A nanobody against an HMA domain

The site on this HMA domain-containing protein from Methylocystaceae poses a mixed chemical problem. A valine-rich strand offers backbone hydrogen bonds and greasy side chains, while the neighbouring helix and loops carry polar and charged groups that need water or a partner.

Target: MIVLDVSGMTCDGCSKSVQSALSARDPDAVVVVNRVARRVSADTTLTAEEAIAAIEAAGYDAQLAVTG

Starting nanobody: QVQLVESGGGLVQAGGSLRLSCAASGFTLSTYNTAWFRRAPGKEREFVAAIFARGGRTYYADSVKGRFTISRDHAKNTVSLQMNSLRPEDTAVYYCAAQKADPNPYLDEDGIDYWGQGTRVTVSA

The predicted pose of the binder on its target:
Amino acid sequence: MIVLDVSGMTCDGCSKSVQSALSARDPDAVVVVNRVARRVSADTTLTAEEAIAAIEAAGYDAQLAVTG
Amino acid sequence: QVQLVESGGGLVQAGGSLRLSCAASGFTLSTYNTAWFRRAPGKEREFVAAIFARGGRTYYADSVKGRFTISRDHAKNTVSLQMNSLRPEDTAVYYCAAQKADPNPYLDEDGIDYWGQGTRVTVSA
Repeated sequence: MIVLDVSGMTCDGCSKSVQSALSARDPDAVVVVNRVARRVSADTTLTAEEAIAAIEAAGYDAQLAVTG
Repeated sequence: QVQLVESGGGLVQAGGSLRLSCAASGFTLSTYNTAWFRRAPGKEREFVAAIFARGGRTYYADSVKGRFTISRDHAKNTVSLQMNSLRPEDTAVYYCAAQKADPNPYLDEDGIDYWGQGTRVTVSA
């Protein structure tokens, strides 16, 4: 499971756009989005780097969620 | 009229178990993703677990993985959350939520169609 901080999700369709970017790379990915918290969680075969690249290619900024 | 009604909350000692239930009326859960969220005093509401309409796939927050199990009963039109090995940190009001299903296993926490009233779970040390 990957947890990412994702910024730029300011529109009604942004959550779906992020989901679509991840699903294009891993069609079986489970994606949970919380736009207010700027968080995307995924159960996916993608690495964190691959997931970030997919989300950035869709036009959003992404990084692995920081714990400390 | 559409309703989600939670039940099964209560007071339990750490290490104990509770089973929450959520009954839907006015619509059929079979075409909805169903999820549990919780809100601890002074904290933001947080995702706990989901069961997706298509394929029945489940997904859990890391903090509850291995301790909580979400399940669905189509005949009763209910979703349940079995909570084992409870900790004081699990103390919260637990909310049932439903969102119209997407072809992919996808949940938008800001796009929930229906919320329940909540059921309180208190875990004492």

All structures and binding effects here are computed estimates that experiments would have to confirm. Numbering runs sequentially along each chain, following no antibody scheme. Mutations are always in the binder, and each variant is built on and compared with the incumbent, the best design so far.

We begin with Tyr59→Phe in CDR2 and Glu109→Trp in CDR3. Tyr59 rests on target Met1, Val30, Val32 and Asp43; Glu109 lies along target Val32 to Asn34, hydrogen-bonding to Asn34. Under this variant, interaction is predicted to be favoured, and it becomes the incumbent. Phe59 also reaches target Ser41 and Ala42, while Trp109 keeps the backbone bond to target Val33. Better nonpolar packing is plausible, though neither mutation can take sole credit.

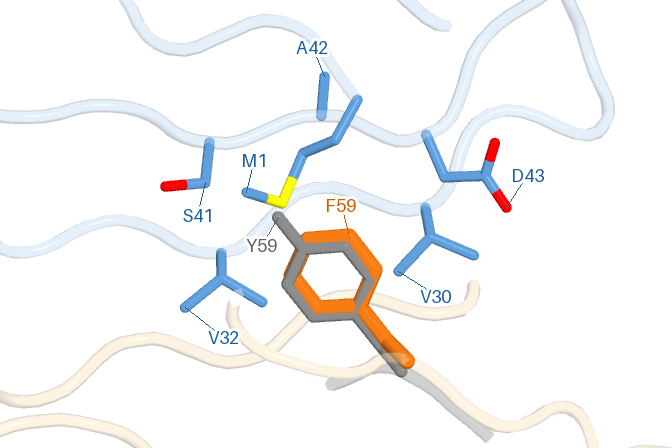
Tyr59→Phe near target Met1, Val30 and Val32, with the old side chain gray, the new orange and target residues blue. Dashes in these pictures mark polar contacts in a single prediction; only those that persist from model to model count as bonds in the text.

Arg57→Gly comes with Phe59→Leu. Arg57, in CDR2, salt-bridges target Asp43 and bonds to the target's Asp28 backbone; Phe59 covers the adjacent patch around target Val30. The pair is predicted to render the binder far less potent. No reliable complex emerges, perhaps because polar anchoring and packing shrink together.

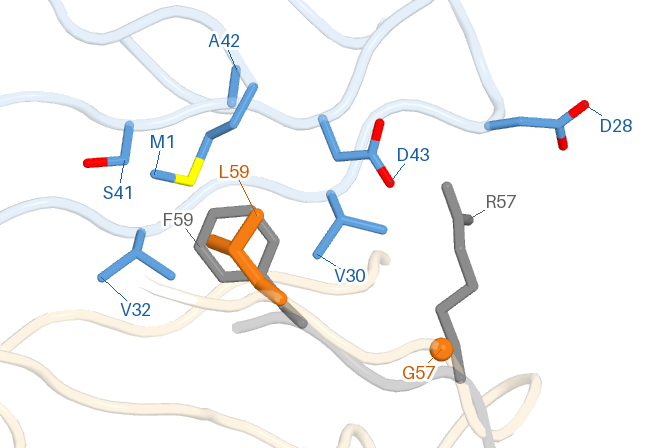
Arg57→Gly and Phe59→Leu near target Asp28, Val30 and Asp43.

Arg57→Glu and Trp109→Lys change that same arginine and the indole against target Val33 and Asn34. In this binder, they sharply reduce predicted binding. The model cannot place the nanobody with confidence, but a carboxylate facing target Asp43 would probably be repelled.

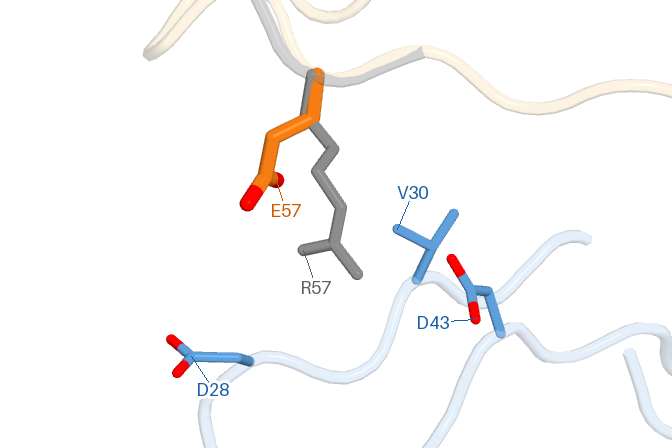
Arg57→Glu, laid onto the earlier pose, near target Asp28, Val30 and Asp43.

In CDR3, Asn104→Gly removes a side chain touching target Gln19, and Leu107→Ile reshapes one on target Val32. Swap these in and the binder is expected to perform much like the incumbent, which stays. Gly104 hardly reaches Gln19, but Ile107 retains the backbone bonds to target Val31 and Val33, which may matter more.

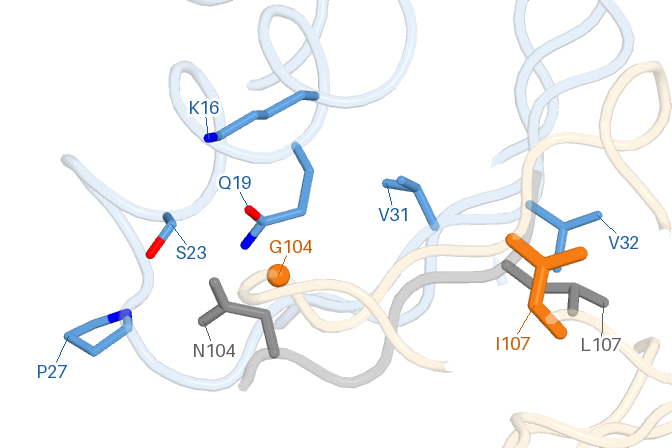
Asn104→Gly and Leu107→Ile near target Gln19, Val31 and Val32.

Asp110→Gln neutralises a CDR3 residue salt-bridged to target Arg35. Interaction is predicted to be favoured, and the mutation is carried forward. Gln110 hydrogen-bonds to target Asn34 and the Arg35 backbone while nestling against Arg35 and Val36. This loop apparently prefers an amide, which can both donate and accept hydrogen bonds, to a countercharge.

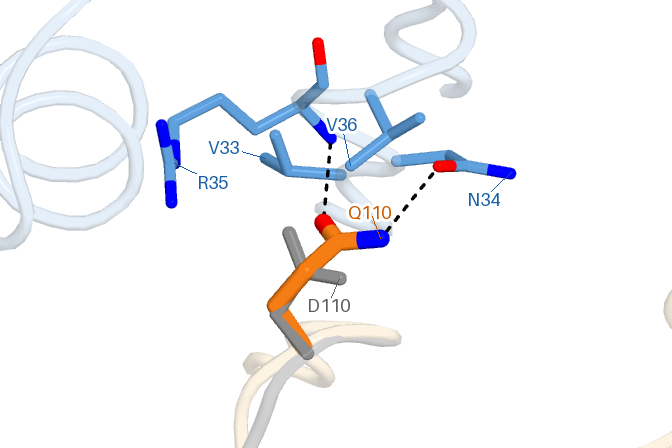
Asp110→Gln beside target Asn34, Arg35 and Val36.

Trp109→Gln and Gln110→Tyr exchange the aromatic and amide roles along target Val33 to Val36. The model suggests a far less potent binder. Gln109 bonds to target Asn34, whereas Tyr110 touches the loop without hydrogen-bonding. Losing the indole, the bonds from position 110, or both could be responsible.

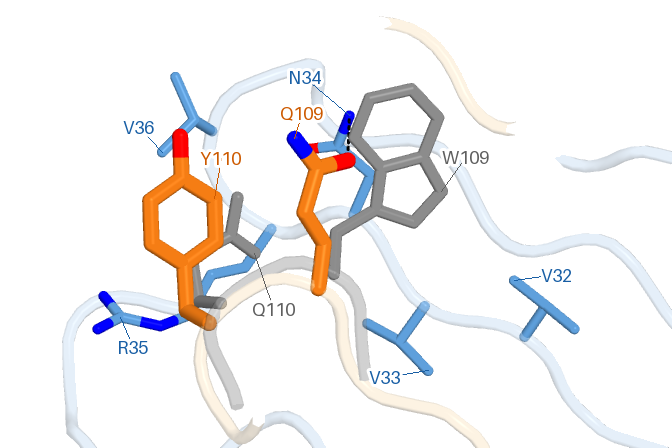
Trp109→Gln and Gln110→Tyr along target Val32 to Val36.

Gln110→Glu turns the amide bonded to target Asn34 and Arg35 into a similarly shaped acid. Here that reduces predicted binding. Glu110 only grazes the loop, supporting the idea that glutamine offers more than extra length over aspartate.

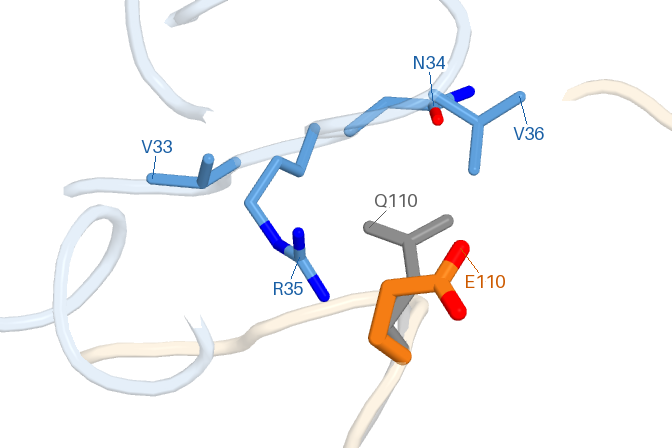
Gln110→Glu beside target Asn34, Arg35 and Val36.

Asn104→Asp and Leu107→Phe alter the partners of target Gln19 and Val32, respectively. Swap them in and modelled binding ends up about level, so the incumbent stands. Asp104 gains a salt bridge to target Lys16, and Phe107 preserves leucine's contacts. The bridge may barely repay the cost of stripping water from its charges.

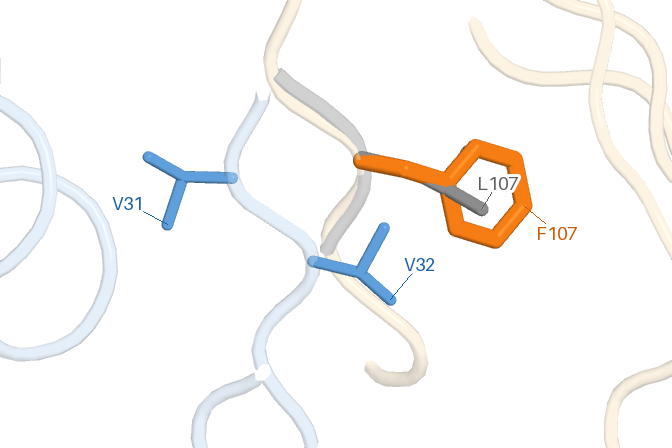
Leu107→Phe against target Val31 and Val32.

Leu107→Tyr puts a phenol where leucine meets target Val32. Under this variant, interaction is predicted to be strongly disfavoured. Contacts do not explain it: Tyr107 keeps them all, and binder Tyr106 leaves target Val31 just as in the preceding variant. Since phenylalanine was tolerated there, I suspect a poorly accommodated hydroxyl.

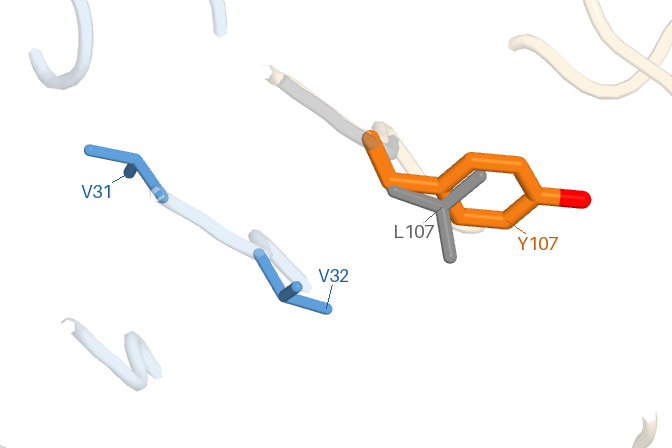
Leu107→Tyr against target Val31 and Val32.

Phe59→Leu and Trp109→Asn replace the rings lying on the target's Val30 patch and on its Val33 and Asn34. Together they are expected to leave the binder far less potent. There is no trustworthy docked structure, so lost packing surface is only a guess.

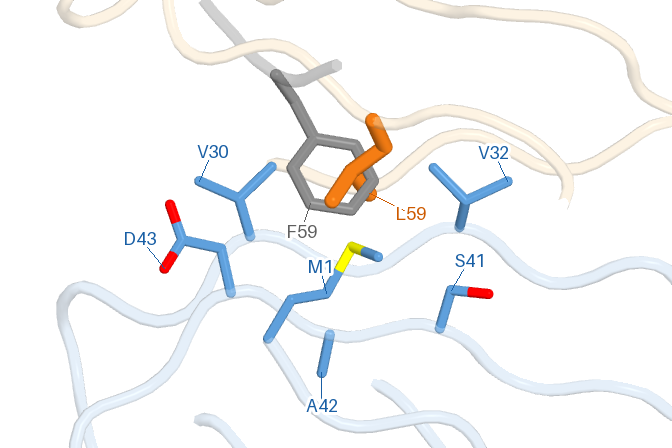
Phe59→Leu near target Met1, Val30 and Val32.

Phe59→Met puts a flexible chain on that patch, while Asp102→Gln removes a CDR3 charge paired with target Lys16. In this binder, the two boost predicted binding, and both are kept. Met59 covers the patch, including target Ala42, and Gln102 has no stable partner. Binder Asn104 gains a bond to target Ser20, and framework Phe47 meets target Val32. Methionine may let the interface settle more closely, but its contribution is not isolated.

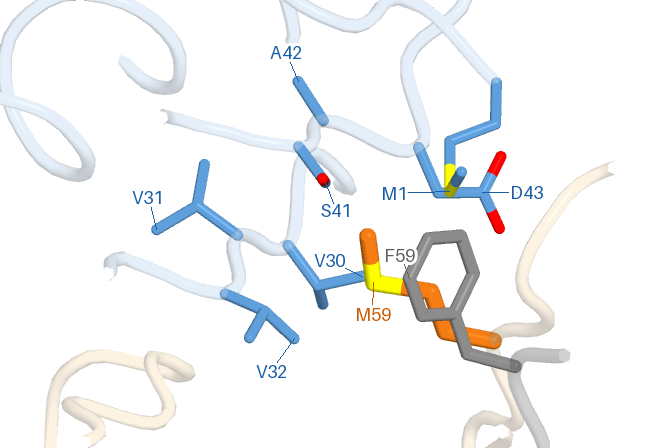
Phe59→Met among target Met1, Val30, Val32 and Ala42.

Asn104→Gly now comes alone, removing an amide that touches target Lys16 and bonds to target Gln19 and Ser20. Swap it in and the nanobody ends up a weaker binder in the model. Glycine scarcely reaches the helix. It was tolerated earlier alongside Leu107→Ile, perhaps because asparagine was doing less then.

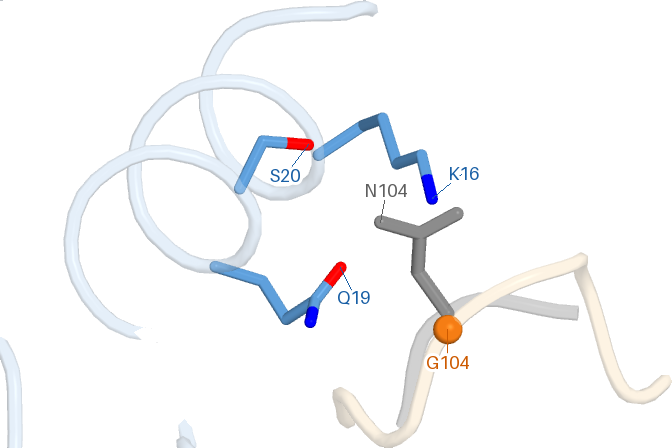
Asn104→Gly facing target Lys16, Gln19 and Ser20.

Phe52→Met and Met59→Tyr change CDR2 residues that both touch target Val30. Interaction under this variant is predicted to be heavily disfavoured. Both replacements still reach Val30, but Tyr59 misses target Ala42, and the recent gains at binder Phe47 and Asn104 disappear. Tyrosine may fit this patch less well, although Met52 could share the blame.

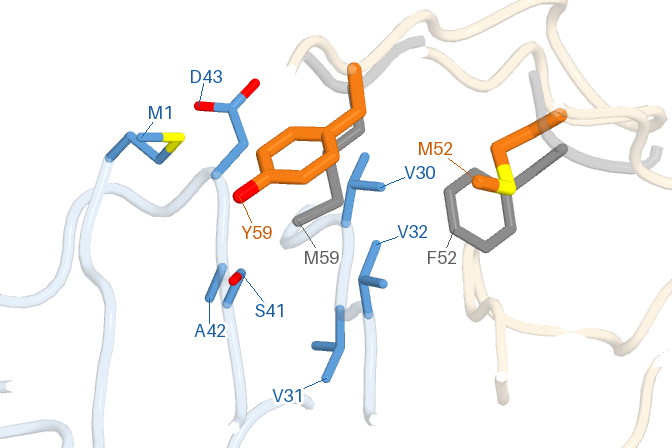
Phe52→Met and Met59→Tyr near target Val30, Val32 and Ala42.

Tyr106→Asp comes with Asp108→Ser, both in CDR3. Tyr106 lies against Ser15, Lys16 and Gln19 of the target helix; Asp108 bonds to target Ser15 and salt-bridges target Arg35. The pair may render the binder far less potent, by this calculation. No dependable binding geometry results, plausibly because the ring's packing and the salt bridge go together.

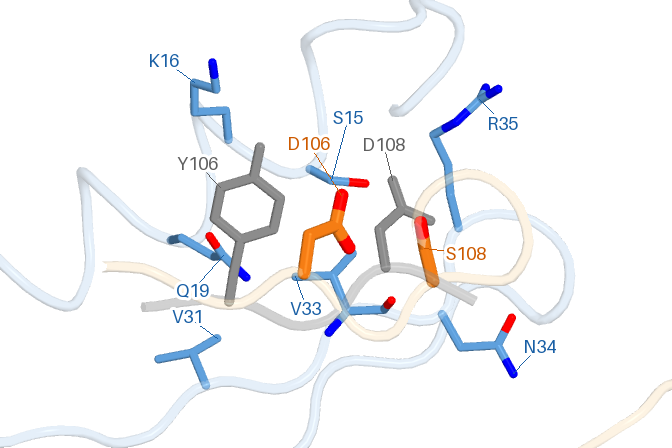
Tyr106→Asp and Asp108→Ser near target Ser15, Lys16, Gln19 and Arg35.

Phe52→Tyr adds a hydroxyl to the ring on target Val30, and Trp109→Ser removes the indole from target Val33 and Asn34. They greatly reduce computed binding and leave the nanobody's placement uncertain. Every variant replacing Trp109 has fared badly, suggesting that its bulk matters, though each carried another mutation.

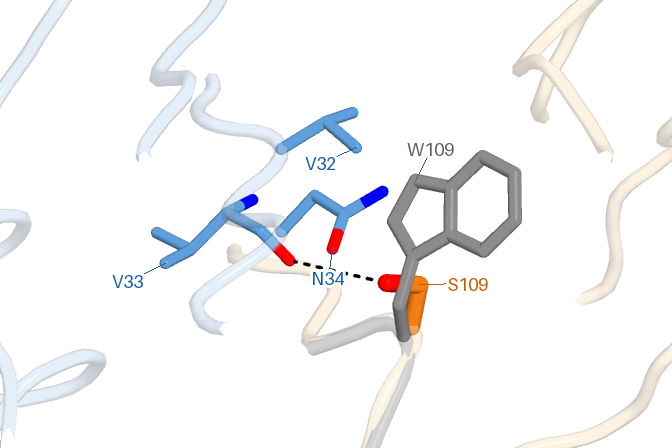
Trp109→Ser beside target Val32, Val33 and Asn34.

Pro105→His replaces a CDR3 residue touching target Gln19 and Val30, and Leu107→Ile again changes the partner of target Val32. With both swapped in, predicted binding is about that of the incumbent, which is retained. His105 loses Gln19, but both positions keep their backbone bonds to the strand, probably explaining the tolerance.

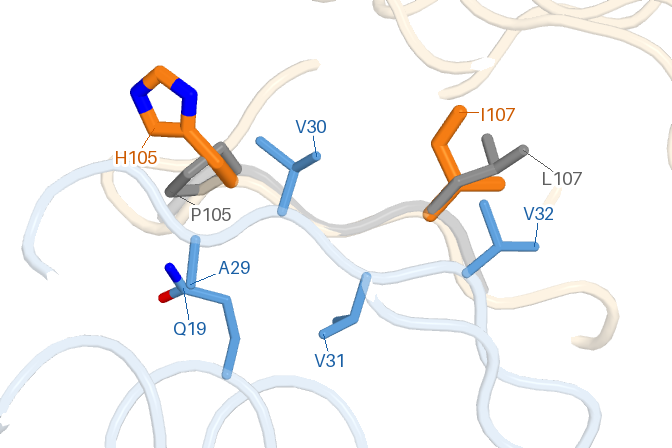
Pro105→His and Leu107→Ile near target Gln19 and Val30 to Val32.

The best design overall carries Tyr59→Met, Asp102→Gln, Glu109→Trp and Asp110→Gln. It is predicted to bind far better than the start, with moderate confidence in the modelled interface.

Its sequence: QVQLVESGGGLVQAGGSLRLSCAASGFTLSTYNTAWFRRAPGKEREFVAAIFARGGRTMYADSVKGRFTISRDHAKNTVSLQMNSLRPEDTAVYYCAAQKAQPNPYLDWQGIDYWGQGTRVTVSA

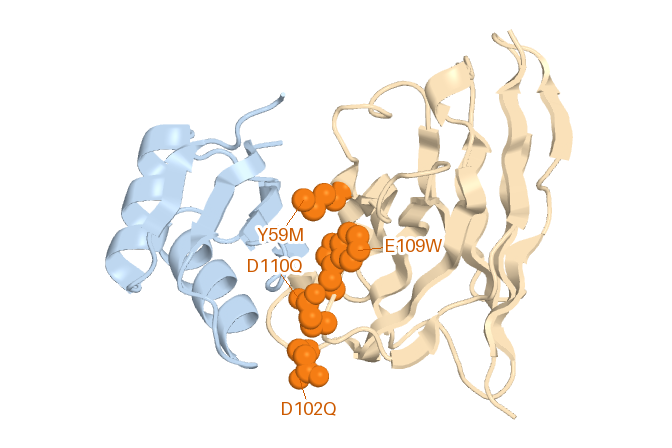
The whole complex, with the target pale blue, the binder pale orange and side chains differing from the start as orange spheres.

The predictions favour a CDR3 whose backbone pairs with target Val31 and Val33 through binder positions 105, 107 and 109. Position 105 tolerates proline or histidine, 107 suits leucine, isoleucine or phenylalanine, and 109 appears to want tryptophan. Binder Asn104, Tyr106 and Asp108 engage the target helix, and a neutral amide at 110 suits the loop. In CDR2, the favoured arrangement places nonpolar Phe52 and Met59 on the valine-rich face, with Arg57 opposite target Asp43. Single mutations argue against tyrosine at 107, an acid at 110, and glycine at 104 once asparagine bonds to the helix. Paired mutations warn, less specifically, against giving up Arg57, Tyr106 or Trp109.